Side-chain choices in a minibinder against 5-carboxymethyl-2-hydroxymuconate delta-isomerase

The surface covered on the target, 5-carboxymethyl-2-hydroxymuconate delta-isomerase from Pseudomonadota, consisted of two helical stretches, a loop and the end of the chain. It offered leucines, alanines, prolines and phenylalanines, interspersed with polar and charged side chains. The binder was a 63-residue protein with two helices. All structures and effects on binding described here came from computational prediction, not from laboratory measurement.

Target sequence: MPHFITECTDNIRQQAQLPALFAQVSLLLAGSGLFPLGGIRSRAHWIDTWQMADGRHEYAFVHMTLKIGHGRTPDQLQPVMNDLFALIKTHFAPLMAERYLALSLAVEELPEVLNFKQNNVHALFRKD

Starting binder sequence: SEYEKRVIIEMALEIIKIVIKSYENYVRKNPGKLNTKLGIAFRQTAIDRLAMLIRVILRAKAQ

Backbone model:
């Protein structure tokens, strides 16, 4: 049940092309074998009020959080998370070449207890 | 599941086509600008996306 969450300054709303990023994040996570495709969800939160650094340029930022379930080891996660940030850098490289942009990714593990889920999408991809 | 693997491969192939088309359009619309900072970044981005999508396909087939 990974949640890929983006908080984006809205001065890059059109240039950020987040739907394309989200599709590739889904493929990367599912293709790793660690995350069932039916559990992967991505969303954008657009920021209309922000300040960055000295405020003297048209700065932008994208802060990303990946929330994942418990039970995977650091050895399993590190290669996939390295690939995830490489994907993010690749996606934004043309925009970073044209403007001031900060990218950040935090990976958060949700607890084993007090973590409630029901998802009928999983069955769609278990038709074997 | 085998179905999930097939969906992952199909999605990756679809995106590969989009990446190739996007690069073709960029080249056509930006003659003489391929060696600029933006042109180099766009080309390297396309290469990196294709490599990653191919790795996704290969990993899915190996499972």

The binder's first helix lay against target residues A23, Q24, L27, A30, L37 and F125. Its second ran past the target's E98, P94, H91, T90 and L87 toward G31. Each mutant was made from, and compared with, the working design, meaning the best sequence up to that point.

The mutation D48S, in the second helix, was predicted to be neutral. Serine rested against target T90 as aspartate had, suggesting that this contact did not need a negative charge. The starting sequence remained the working design.

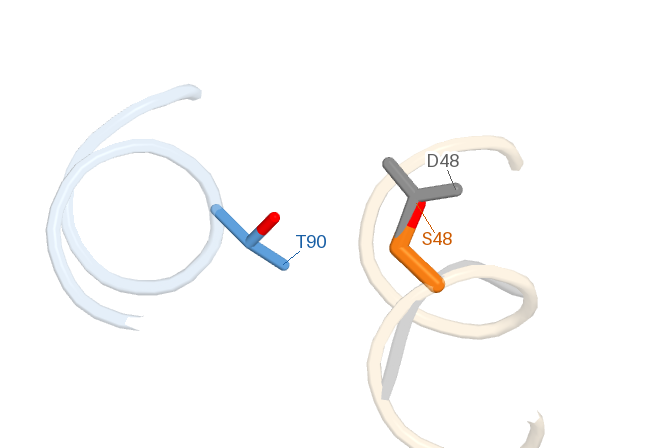
D48S is shown beside target T90, with the old side chain gray, the new one orange and the target blue. Only one of the repeated predictions is pictured each time, with dashes for its possible hydrogen bonds; the description keeps to bonds found in a majority of the models.

With A12F, in the first helix, predicted affinity hardly moved, and alanine stayed. Alanine had only grazed target L27, whereas phenylalanine packed against it. Binder M52 meanwhile lost contact with target L87, so gains and losses may have cancelled.

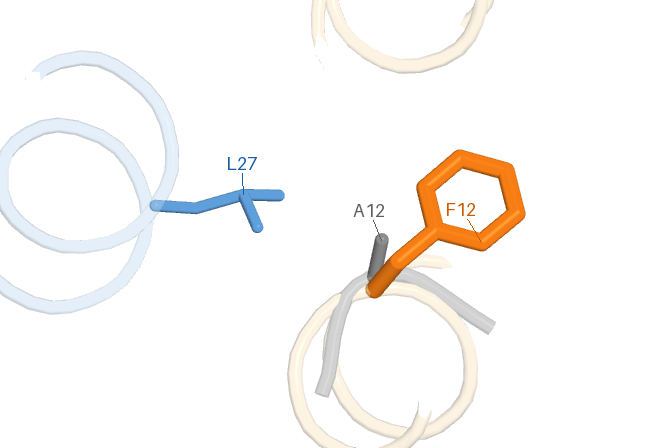
A12F is shown with target L27.

The second-helix mutant T45Q was predicted to bind much more tightly. Glutamine preserved threonine's packing against target T90 and P94 and its hydrogen bond to the T90 backbone, and added another to the backbone of target H91. The longer side chain probably brought its amide within reach of both. This mutant became the working design.

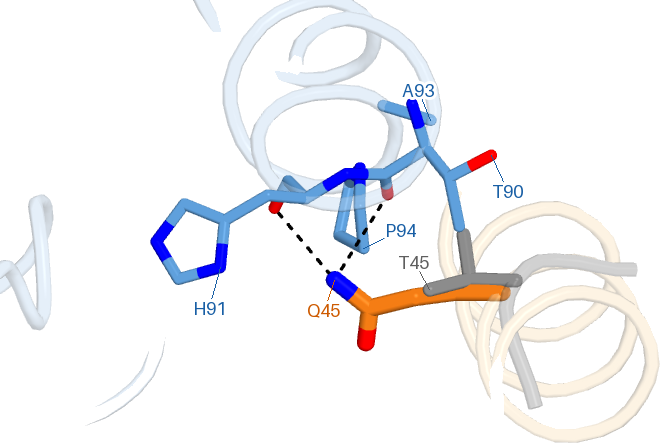
T45Q is shown with target T90, H91, A93 and P94.

Predicted affinity rose sharply when I15E and A60V were made together, and both were carried forward. In the first helix, isoleucine had lain against target A23, Q24 and L27; glutamate kept the latter two contacts and hydrogen-bonded to Q24, which a hydrocarbon side chain cannot do. Near the end of the second helix, valine reached target G31, where alanine had had no steady partner. Binder A12 and V56 also gained packing against target L27. Both a polar match and fuller surface coverage could have helped, but the mutations' contributions were not separated.

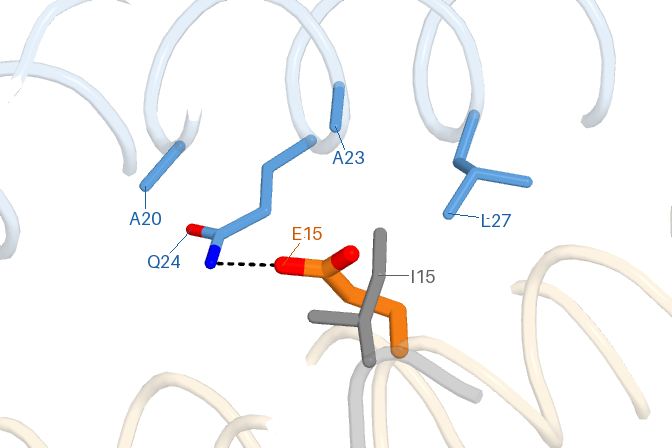
I15E is shown with target A20, A23, Q24 and L27.

L38S, early in the second helix, was predicted to be severely damaging and was dropped. Leucine had covered target P94 and E98, but with serine the binder could no longer be placed reliably on the target. A small polar side chain presumably supplied too little packing surface here.

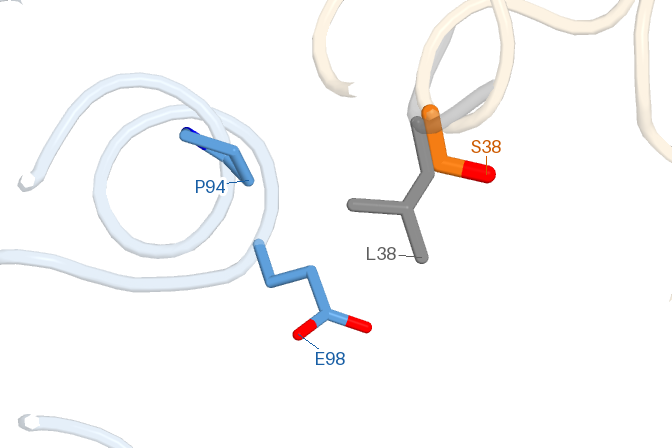
L38S, laid onto the earlier design's pose, is shown with target P94 and E98.

A12M was expected to reduce affinity greatly, so alanine was retained. Both residues touched target L27, but in the mutant binder R49 lost its hydrogen bond to target Q24, binder M52 left Q24, and binder V7 left target L37. Size alone was a poor explanation, since phenylalanine had been tolerated. That test had used an earlier working design, however, and the interface may since have become less accommodating.

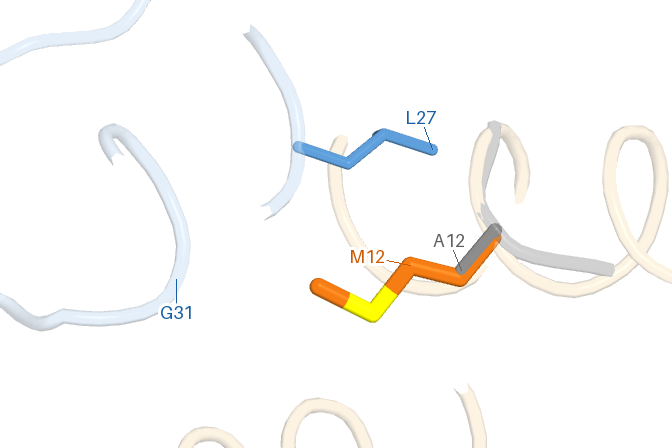
A12M is shown with target L27 and G31.

The double mutant K37F and L38R was predicted to bind more weakly and was set aside. Lysine had touched target A97, while phenylalanine found no lasting contact. Arginine formed a salt bridge with target E98 but gave up leucine's packing against target P94. The charge pair apparently did not repay the lost packing, although either mutation could have been responsible.

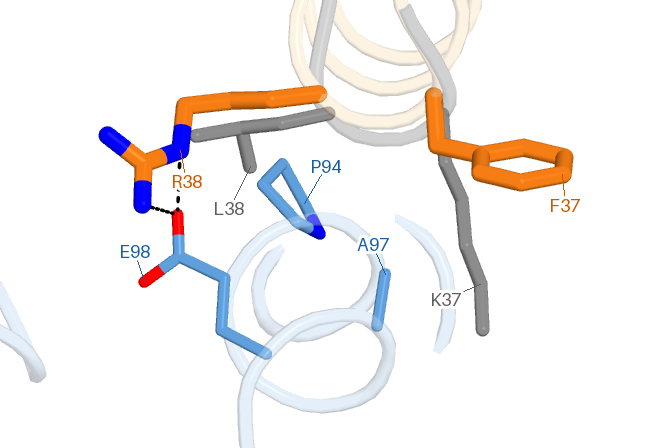
K37F and L38R are shown with target P94, A97 and E98.

For S1R at the binder's N terminus combined with I8F in the first helix, predicted affinity fell, and neither was kept. Serine had hydrogen-bonded to the backbone of target F125, which arginine merely brushed. Phenylalanine extended isoleucine's contact with target A30 to L27 and G31, while binder M52 and V56 shifted onto target L28. The cost might have come from the missing hydrogen bond or from the ring displacing its neighbours.

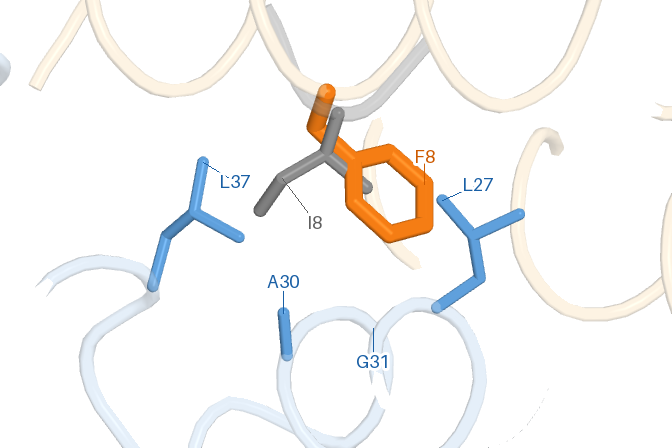
I8F is shown with target L27, A30, G31 and L37.

E4Q, early in the first helix, was predicted to be tolerated, with no gain to carry forward. Like glutamate, glutamine hydrogen-bonded to the backbone of target L37 and lay against target L37 and F125. The charge therefore seemed dispensable.

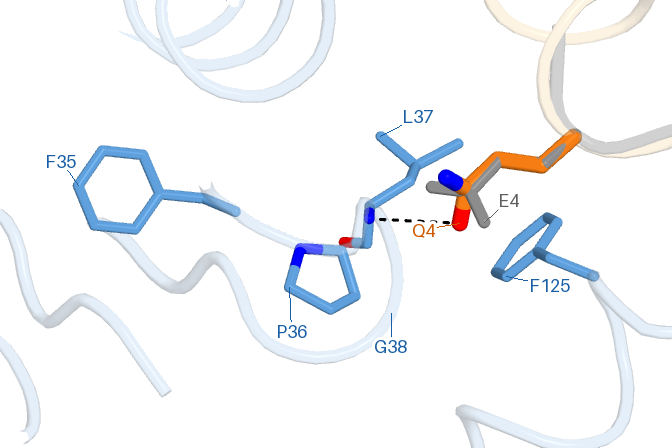
E4Q is shown with target P36, L37 and F125.

In the second helix, F42K left predicted affinity about the same and was not adopted. Lysine took over the ring's contact with target P94, plausibly through the hydrocarbon part of its side chain.

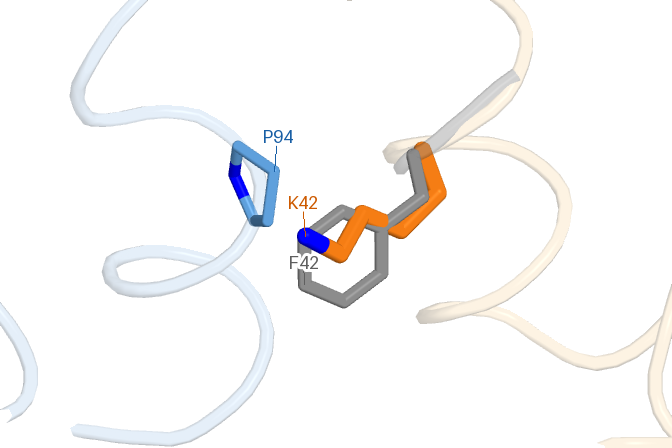
F42K is shown with target P94.

R49T, midway along the second helix, was predicted to be beneficial and entered the working design. Arginine had hydrogen-bonded to target Q24 and H91, whereas threonine kept only the packing against Q24. Binder Q45 also lost its bond to the backbone of target T90. The contacts thus did not explain the gain. One possibility was that a compact side chain cost less to immobilize and strip of water than a long, charged one.

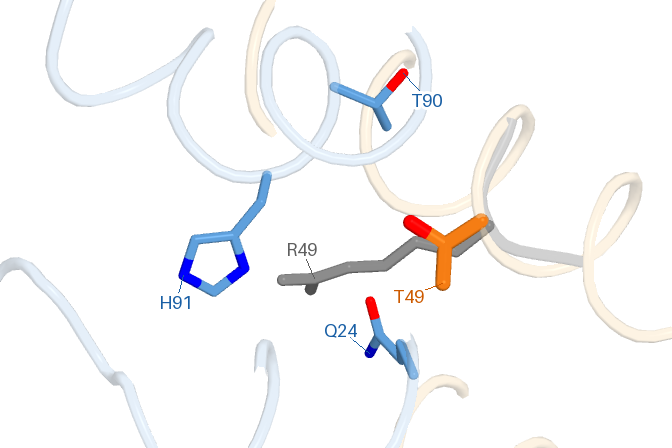
R49T is shown with target Q24, T90 and H91.

The F42Y mutant was predicted to bind about as tightly as the working design, which kept phenylalanine. Either ring sat against target P94, and tyrosine's hydroxyl added no contact.

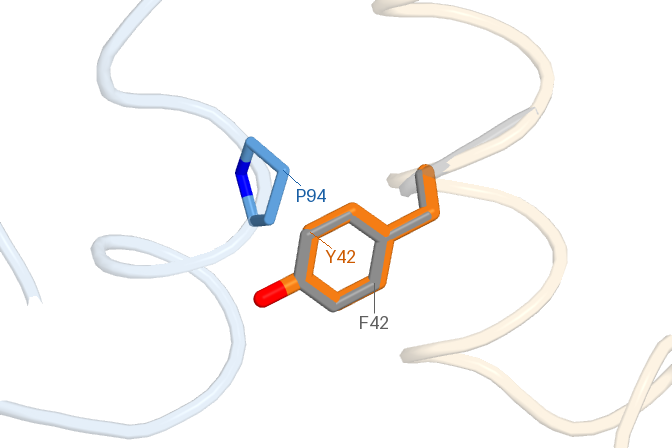
F42Y is shown with target P94.

Late in the second helix, R59K was predicted to be neutral and was not retained. Arginine's salt bridge with target D83 disappeared, and lysine only skimmed target G31 and S32. The bridge apparently contributed little, as is common where water competes for surface charges.

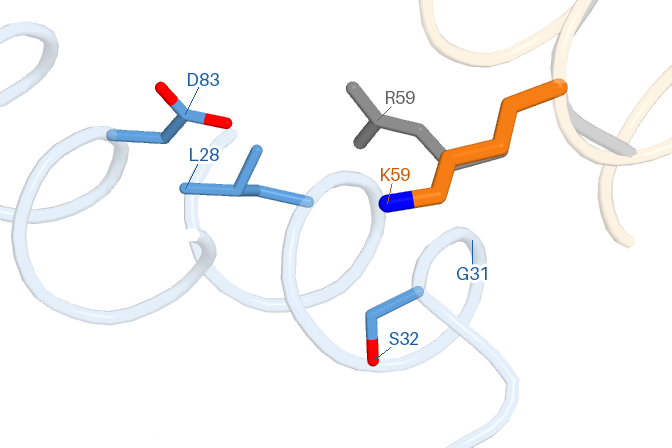
R59K is shown with target L28, G31, S32 and D83.

Reversing a charge with D48K had no appreciable effect on predicted affinity, and aspartate stayed. Lysine met target T90 just as aspartate and serine had, which suggested an undemanding position.

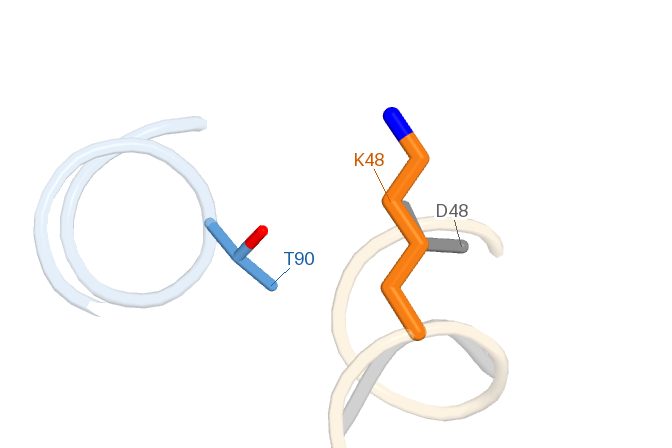
D48K is shown with target T90.

L38M was predicted to be tolerated but did not displace the working design. Methionine preserved leucine's contacts with target P94 and E98 and also reached target A97. Taken with the serine and arginine mutants, this pointed to a preference for a sizeable hydrophobic side chain over the proline.

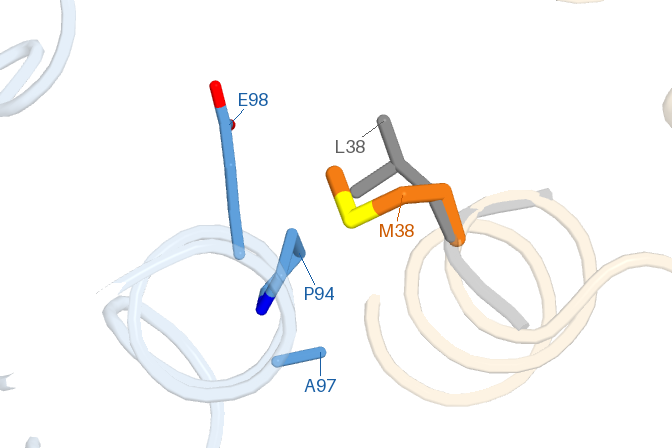
L38M is shown with target P94, A97 and E98.

Predicted affinity held steady with E4M, and glutamate was kept. Methionine lost the hydrogen bond to the backbone of target L37, but still lay against target L37 and F125 and added P36. Either that bond mattered little or the extra packing made up for it.

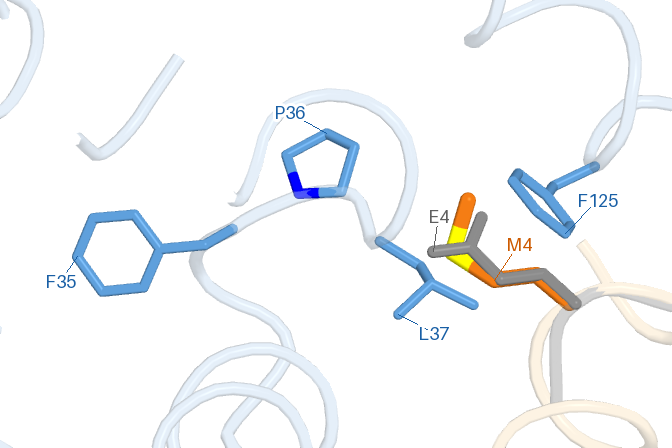
E4M is shown with target F35, P36, L37 and F125.

The best design overall carried I15E, T45Q, R49T and A60V. It had a confidently modelled interface and was predicted to bind far more tightly than the start.

Final binder sequence: SEYEKRVIIEMALEEIKIVIKSYENYVRKNPGKLNTKLGIAFRQQAIDTLAMLIRVILRVKAQ

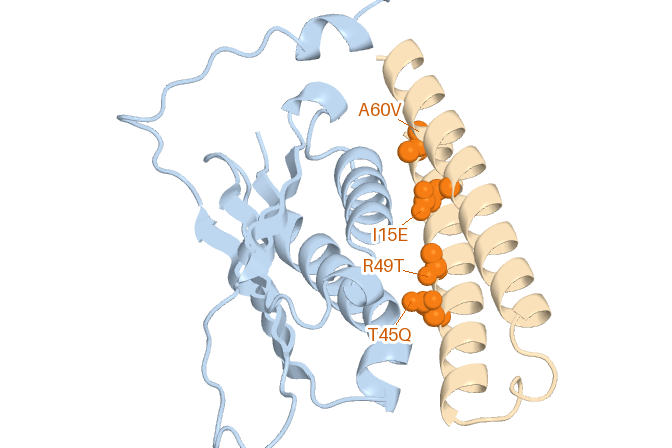
The final complex is shown with the target pale blue, the binder pale orange and the side chains that differ from the start as orange spheres.

Around target Q24, L27 and G31, the predictions favored hydrophobic coverage together with a polar partner for the glutamine. Binder M11, A12 and V56 covered L27, while binder E15 and V60, advantageous as a pair, bonded to Q24 and touched G31, respectively. Along the target helix from T90 to E98, they favored glutamine at binder position 45, long enough to reach the H91 backbone, and leucine or methionine at binder position 38 against P94. At binder position 49, compact threonine was preferred to arginine despite making fewer hydrogen bonds to the target.

Binder positions 4, 42, 48 and 59 accepted every replacement tried. The predictions argued against serine at binder position 38, methionine at position 12, and the pairs K37F with L38R and S1R with I8F. On this surface, extra bulk or a new salt bridge did not by itself promise higher predicted affinity, particularly when existing packing was lost.